Designing a nanobody against an immunoglobulin-like protein from Priestia

The starting design is a 126-residue nanobody, modelled with all three of its CDR loops and a little of its framework resting against an immunoglobulin-like domain-containing protein from Priestia. Nothing here is measured in a lab: both the structures and the outcomes are computed predictions.

The target sequence, possibly one domain of the full protein: MNTDGGTITLSAVSKKYDKTQFGFFVIQNNSTHTLTIPYENTADHLKDGKWYEVMLNGLEFPDKNVTLKPGKSFKQDIATPNYKVGKYRFVQHFKDENGKEYVLAAPFEIVWPSLKNVLGQFD

The starting nanobody: QVQLVESGGGLVQAGGSLRLSCAASGNISGLVIYGWYRQTPGSQRELVATIFFGYDGEAGNTNYVDSVKGRFTISGDNAKNTVYLQMSSLKPEDTAVYYCNLAQFRISTRKFLRYWGQGTQVTVSS

Predicted complex (target, then binder):
């Protein structure tokens, strides 16, 4: 996303996560703005070419914000074991110091773990 | 805390069929993998087939060892905690003790905790 003072990006660390992994998403502030980012985030499920908000059970977010100064990054995570297989986008809302609102999304996919990976994860 | 009971083994002529069942009981939830393994005397247990289940009854992929593809079918009903192995076109080399396995994913350790049944004998005569 371009701003009058540089770019702000949201990206998934990986395009795909299997059900045994945690998903990680990075917000990079390459702008001159200071951002206020809530821990709360959402995801949308892609179904038949349309996005639907995913209602995940059992996840709670701290009721607080992160201040993300110019040049800094912030990593969010999701617990992928709670997701069904499919295509998604991670959605993050935030504001800058002037109260301007932003929303960014990053696509990712949830897949079944490979049999090989499962065999390496036995306790 | 999880128990598995296999049934359906026995003696069958080559070319015949058997259906194995595995009934699981206990606290089973989340990402789980049922598997059928087999073992002959003097050998390690060999994976035969797997079926994955996720939350809310989501059914996942099945996998087979090459020697049984097209002849064996794994299926199951996660709501009933039961899986089956339909064995067709049986060969003498399929003779083994067949074991049911349940692997349950634990988020805290990122590992699967495994449970085994006691096994059921399958004998295929020529």

Residues are numbered sequentially along each chain, not by an antibody scheme. In CDR1, Leu31 lies against the target's Lys19 and Trp112. In CDR2, Phe52 covers the target's Trp112, Pro113 and Val118, while Glu58 forms a salt bridge with its Lys19. CDR3 stretches from the target's Thr20, Phe22 and Pro81 to Gln121 and Phe122 near the end of that chain. Each trial makes one or more replacements in the current lead, the best design so far, and is compared with it.

In the model, does F112W in CDR3 tighten or loosen the complex? It tightens the predicted complex, and the variant becomes the current lead. The binder's Phe112 touches the target's Thr20, Val118, Gln121 and Phe122, with backbone hydrogen bonds to Gln121 and Asp123. Tryptophan keeps the same side-chain neighbours and hydrogen bonds to Gln121, though the backbone pairing is gone. Its broader ring, which carries an NH donor, probably suits this partly greasy, partly polar patch. Both chains now have a Trp112.

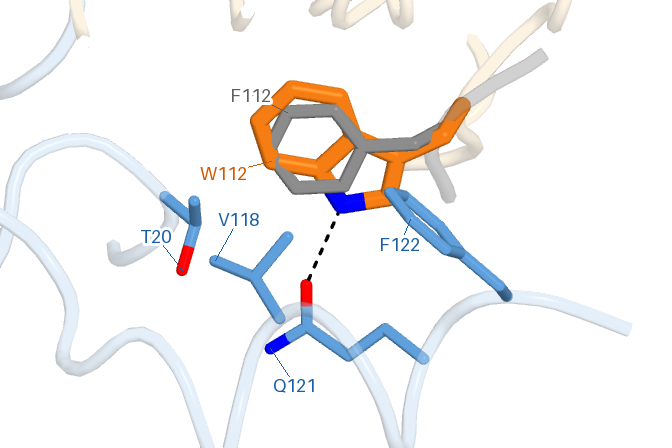
F112W with the target's Thr20, Val118, Gln121 and Phe122, showing the old side chain in gray, the new one in orange and target residues in blue. Each close-up shows one of several predicted models, with close polar atoms joined by dashes; the text counts only contacts that most of the models share.

Is the F53I variant predicted to bind more tightly than the current lead? No, its modelled binding is weaker, and it is set aside. Phenylalanine and isoleucine at this CDR2 position both only graze the target's Trp112, so the contacts do not explain the loss.

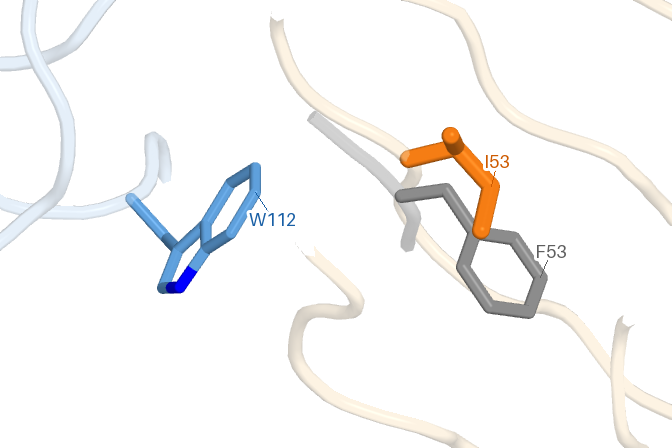
F53I beside the target's Trp112.

After Y55V, does predicted binding go down? No, it goes up, and the replacement is kept. Tyr55 in CDR2 rests on the target's Pro81 and Asn82, whereas valine meets Asn82 and Lys84. A compact branched side chain may fit more easily here, lying along the hydrocarbon part of the lysine.

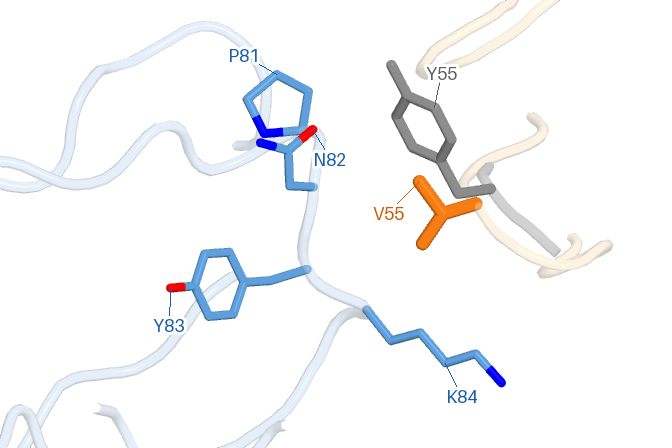
Y55V with the target's Pro81, Asn82, Tyr83 and Lys84.

Which way do L31G, F52M and F105V together shift predicted affinity? Sharply downward, so the current lead stays. Glycine at 31 gives up leucine's hold on the target's Lys19 and Trp112 and only brushes Pro81 and Asn82. Methionine at 52 keeps the target's Trp112 and Pro113 and reaches Lys19, but lets go of Leu115 and Val118. Valine at 105 trades the target's Thr20 and Pro81 for Phe22. The whole nanobody shifts its position. Losing so much hydrophobic bulk is a plausible cause, though no single replacement can be blamed.

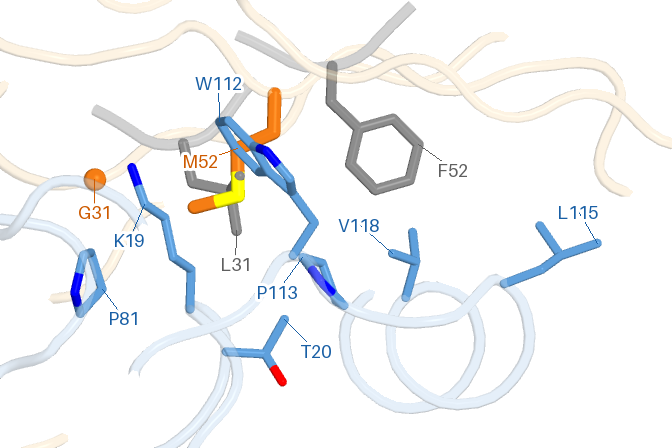
F52M and L31G with the target's Lys19, Trp112, Pro113, Leu115 and Val118.

Would combining I33L, Q104N and F105W give a better binder in the model? No, an equivalent one, which is not carried forward. Leucine at 33 touches the target's Leu115 where isoleucine touches Val118, and the binder's Phe52 loses Leu115. Tryptophan at 105 keeps the target's Thr20 but not Pro81. Neither glutamine nor asparagine at 104 makes lasting contact with the target.

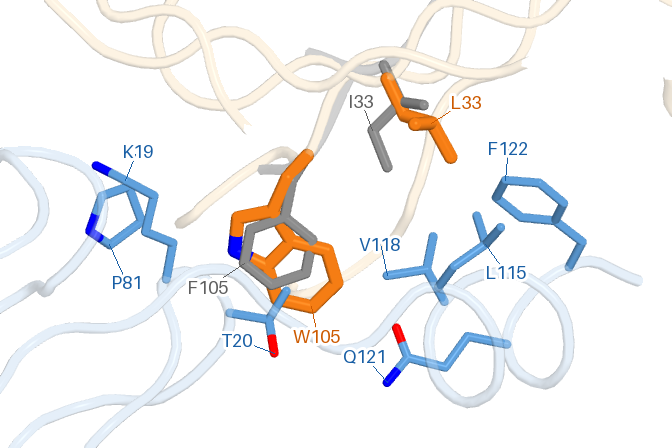
F105W and I33L with the target's Thr20, Pro81, Leu115 and Val118.

Does F105W by itself leave the target more firmly bound in the prediction? No, about as firmly, and the current lead is unchanged. Phe105 lies on the target's Thr20 and Pro81. Tryptophan leaves Pro81, stays on Thr20 and adds a hydrogen bond to its backbone. Elsewhere, the binder's Val55 and Ile107 pick up the target's Tyr83 and Gln21, while its Thr50 loses Leu115. The gains and losses appear to cancel.

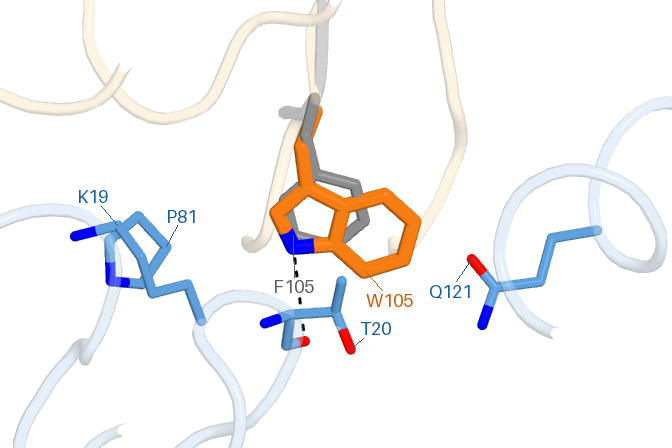
F105W with the target's Lys19, Thr20, Pro81 and Gln121.

Does I33L alone tighten or loosen the modelled complex? Neither to any clear degree, so Ile33 stays. Again this CDR1 side chain moves from the target's Val118 to Leu115, and the binder's Phe52 loses its own contact with Leu115. Exchanging one aliphatic neighbour for another seems to redistribute the hydrophobic contact without adding to it.

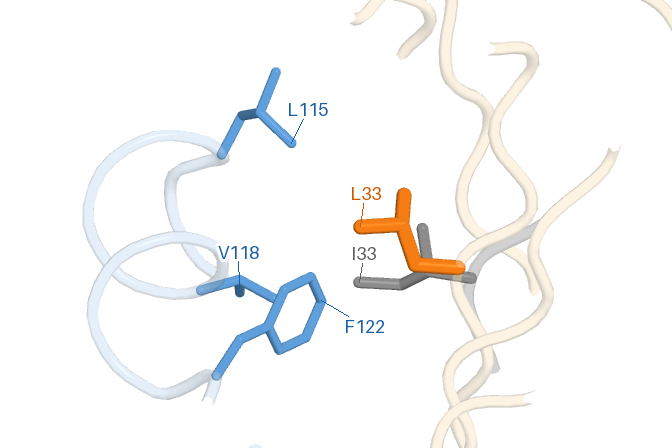
I33L with the target's Leu115, Val118 and Phe122.

Is a variant with I33Y, D56Q and W112I expected to bind more tightly than the current lead? No, predicted binding is far weaker, and it is dropped. In the current lead, Ile33 touches the target's Val118, Asp56 skims Lys84, and the binder's Trp112 engages Val118, Gln121 and Phe122. The variant cannot be placed reliably, so its contacts are unknown. Isoleucine lacks tryptophan's ring and hydrogen-bond donor, and tyrosine may crowd position 33, but these effects cannot be separated.

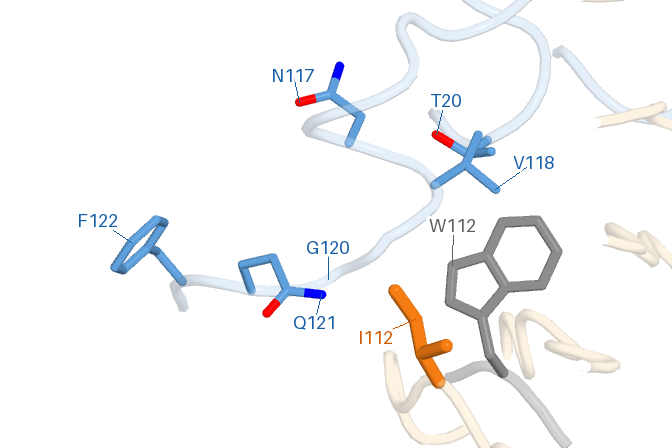
The binder's W112I with the target's Thr20, Val118, Gln121 and Phe122.

With F52V, does binding fall in the model? Yes, it falls a long way, and Phe52 is retained. The phenylalanine spans the target's Trp112, Pro113, Leu115 and Val118, while valine reaches only Trp112. The binder's Thr50 and Ile107 also lose the target's Leu115 and Phe22. Valine is hydrophobic too, but it appears much too short to cover this surface.

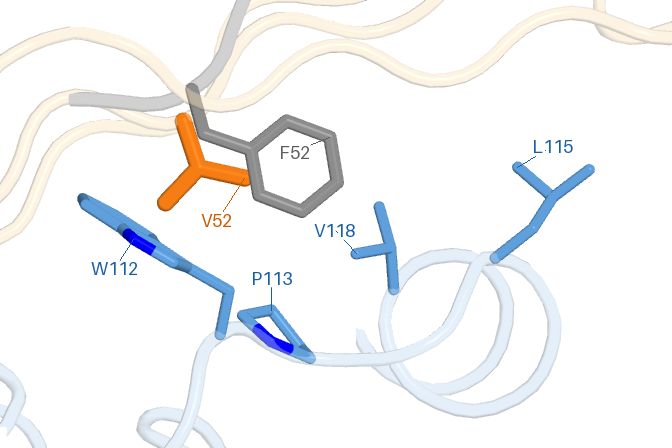
F52V with the target's Trp112, Pro113, Leu115 and Val118.

In which direction does V32N move the computed affinity? Downward, so valine stays. Neither side chain at this CDR1 position touches the target consistently. Yet the binder's Leu47, Phe105 and Ile107 lose the target's Leu119, Pro81 and Phe22 respectively, while its Leu31 gains Pro113. The effect looks indirect: valine may help support the loops in a way that polar asparagine cannot.

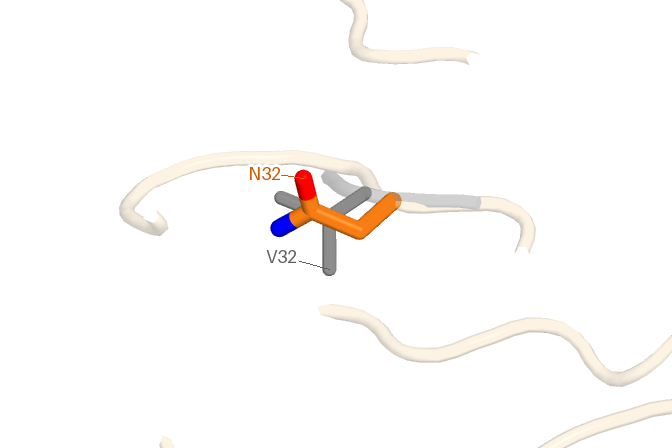
V32N, with no target residue close enough to be drawn.

Would D56L, A103M and R114H together make a better predicted binder? No, a worse one, and none of them is kept. Leucine at 56 settles against the target's Lys84, which aspartate only skims. Methionine at 103 extends alanine's contact with Phe122 to the target's Val118 and Leu119, and histidine at 114 stays on Phe122 as arginine does. Among other shifts, however, the binder's Leu47 loses Leu119, Phe52 loses Val118 and Val55 loses Asn82. The new contacts may come at the expense of established ones, though the responsible replacement is unclear.

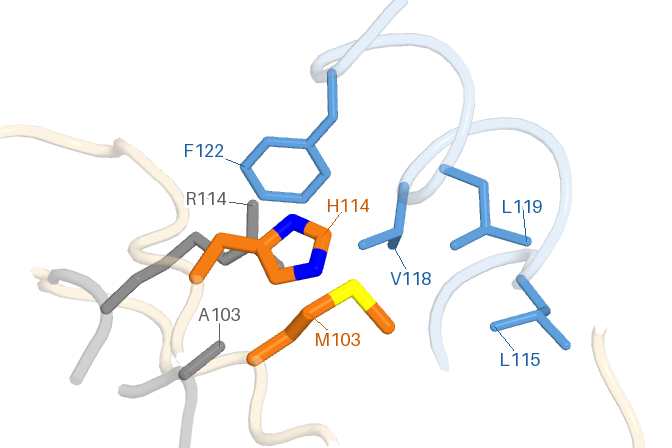
A103M and R114H with the target's Leu115, Val118, Leu119 and Phe122.

Do L31P, E58R and F105L leave the target more firmly held in the model? No, far less firmly, and the current lead stands. The model finds no dependable arrangement for this complex. In the current lead, Glu58 pairs with the target's Lys19, lies against Lys84 and Trp112, and hydrogen bonds to the backbone of Val85. Arginine would bring a positive charge near both lysines, which could well be repulsive. But proline may also distort CDR1, and leucine removes the ring that rests on the target's Thr20 and Pro81, so the cause stays open.

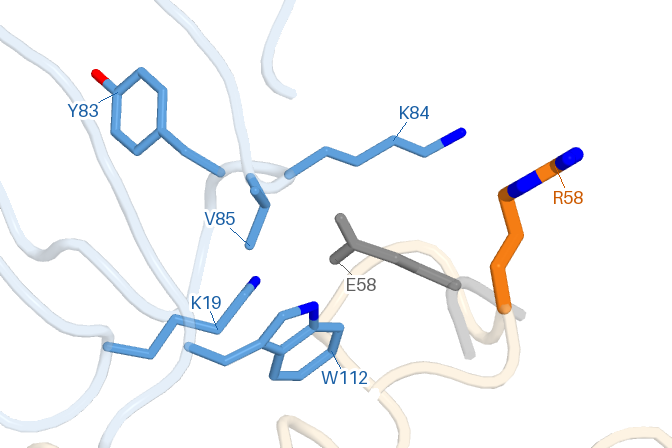
E58R, with the variant laid onto the earlier design's pose, beside the target's Lys19, Lys84, Val85 and Trp112.

Does F52W tighten or loosen the computed complex? It loosens it, so Phe52 remains. Tryptophan meets the same target residues as phenylalanine: Trp112, Pro113, Leu115 and Val118. However, the binder's Ile33 loses Val118, and the binder's Trp112 no longer rests against Gln121. The larger ring may nudge its neighbours away. Taken with the valine result, this suggests a site sized for phenylalanine.

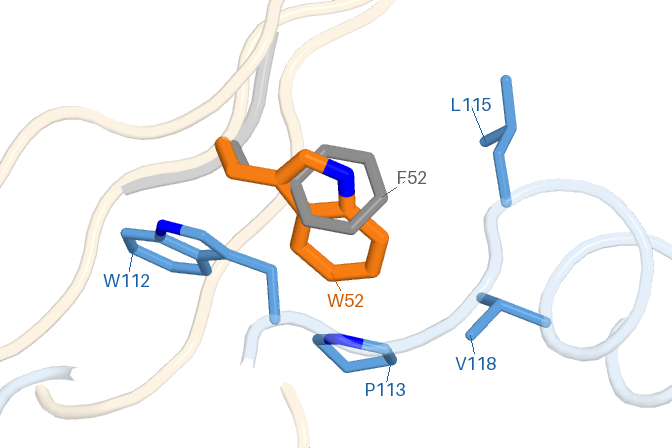
F52W with the target's Trp112, Pro113, Leu115 and Val118.

Is the variant carrying G30N, F53I and F105W predicted to bind more tightly? Yes, and it becomes the current lead with all three replacements. Gly30 has no lasting target contact, whereas asparagine lies against the target's Pro81 and hydrogen bonds to Asn82. Ile53 grazes the target's Trp112, as phenylalanine does, and Trp105 again exchanges Pro81 for a hydrogen bond to the Thr20 backbone. The binder's Leu31 and Val55 also gain the target's Thr20 and Tyr83. Asn30 may cover the spot that Trp105 vacates. Although F53I alone is predicted to hurt and F105W alone to be neutral, G30N is untested by itself, so the gain belongs to the combination.

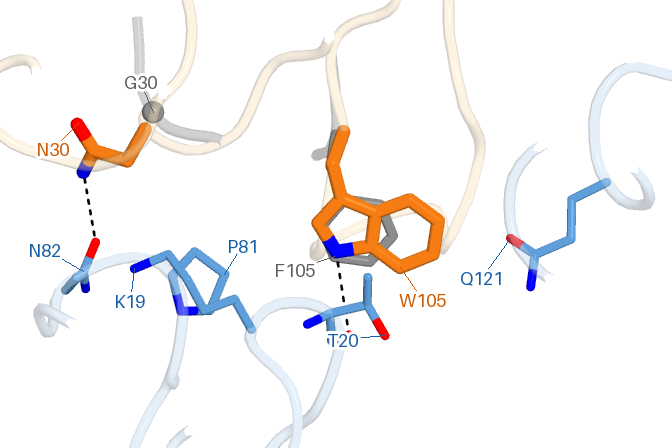
F105W and G30N with the target's Lys19, Thr20, Pro81 and Asn82.

After R114K, does the expected binding go down? Yes, it does, and arginine is kept. Both CDR3 side chains lie against the target's Phe122, and lysine even adds a hydrogen bond to its backbone, while the binder's Thr50 loses Leu115. The charge is unchanged, so arginine's broad, flat end group may simply suit the aromatic ring better. An added hydrogen bond does not guarantee a gain.

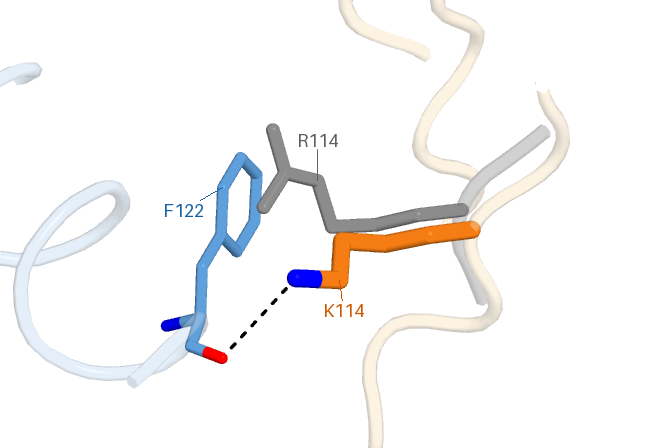
R114K beside the target's Phe122.

Which way does T109S shift predicted affinity? Neither way, so the current lead is retained. Neither threonine nor serine at this CDR3 position holds a contact with the target, and removing a methyl group there seems to matter little.

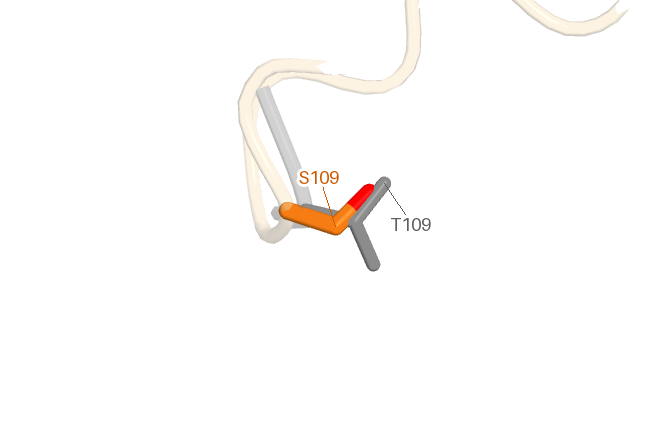
T109S, with no target residue near enough to appear.

The best design overall carries G30N, F53I, Y55V, F105W and F112W. It is predicted to bind far better than the starting nanobody, and its interface is modelled with confidence.

Its sequence: QVQLVESGGGLVQAGGSLRLSCAASGNISNLVIYGWYRQTPGSQRELVATIFIGVDGEAGNTNYVDSVKGRFTISGDNAKNTVYLQMSSLKPEDTAVYYCNLAQWRISTRKWLRYWGQGTQVTVSS

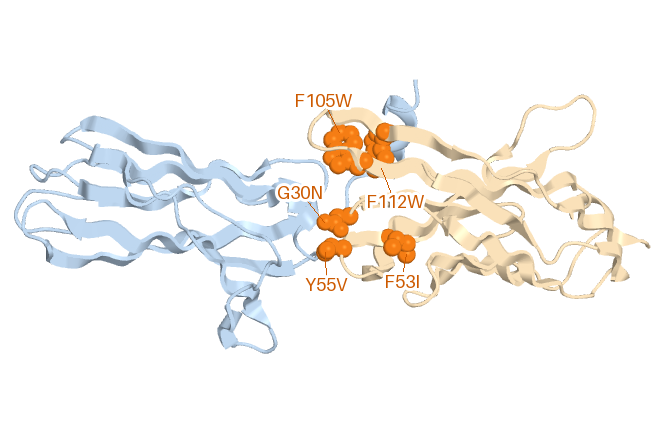
The whole final complex, with the target in pale blue, the binder in pale orange and the side chains that differ from the start as orange spheres.

The predictions favor a binder that covers the target's hydrophobic stretch from Trp112 to Phe122 with well-sized side chains. That means phenylalanine at binder position 52, tryptophan at 112 and arginine at 114, with either isoleucine or leucine at 33. Along the target's Pro81 to Lys84, they favor a compact valine at 55, and asparagine at 30 as part of a combination with Ile53 and Trp105. Either aromatic ring tried at 105 serves against the target's Thr20. Leu31 and the acidic Glu58, both beside the target's Lys19, look worth keeping, although neither is tested alone.

The predictions argue against shrinking or enlarging Phe52, swapping Arg114 for lysine, or putting asparagine in place of Val32, even though that residue makes no lasting target contact. More tentatively, they discourage a positive charge at 58 and stripping bulk from several contact positions at once.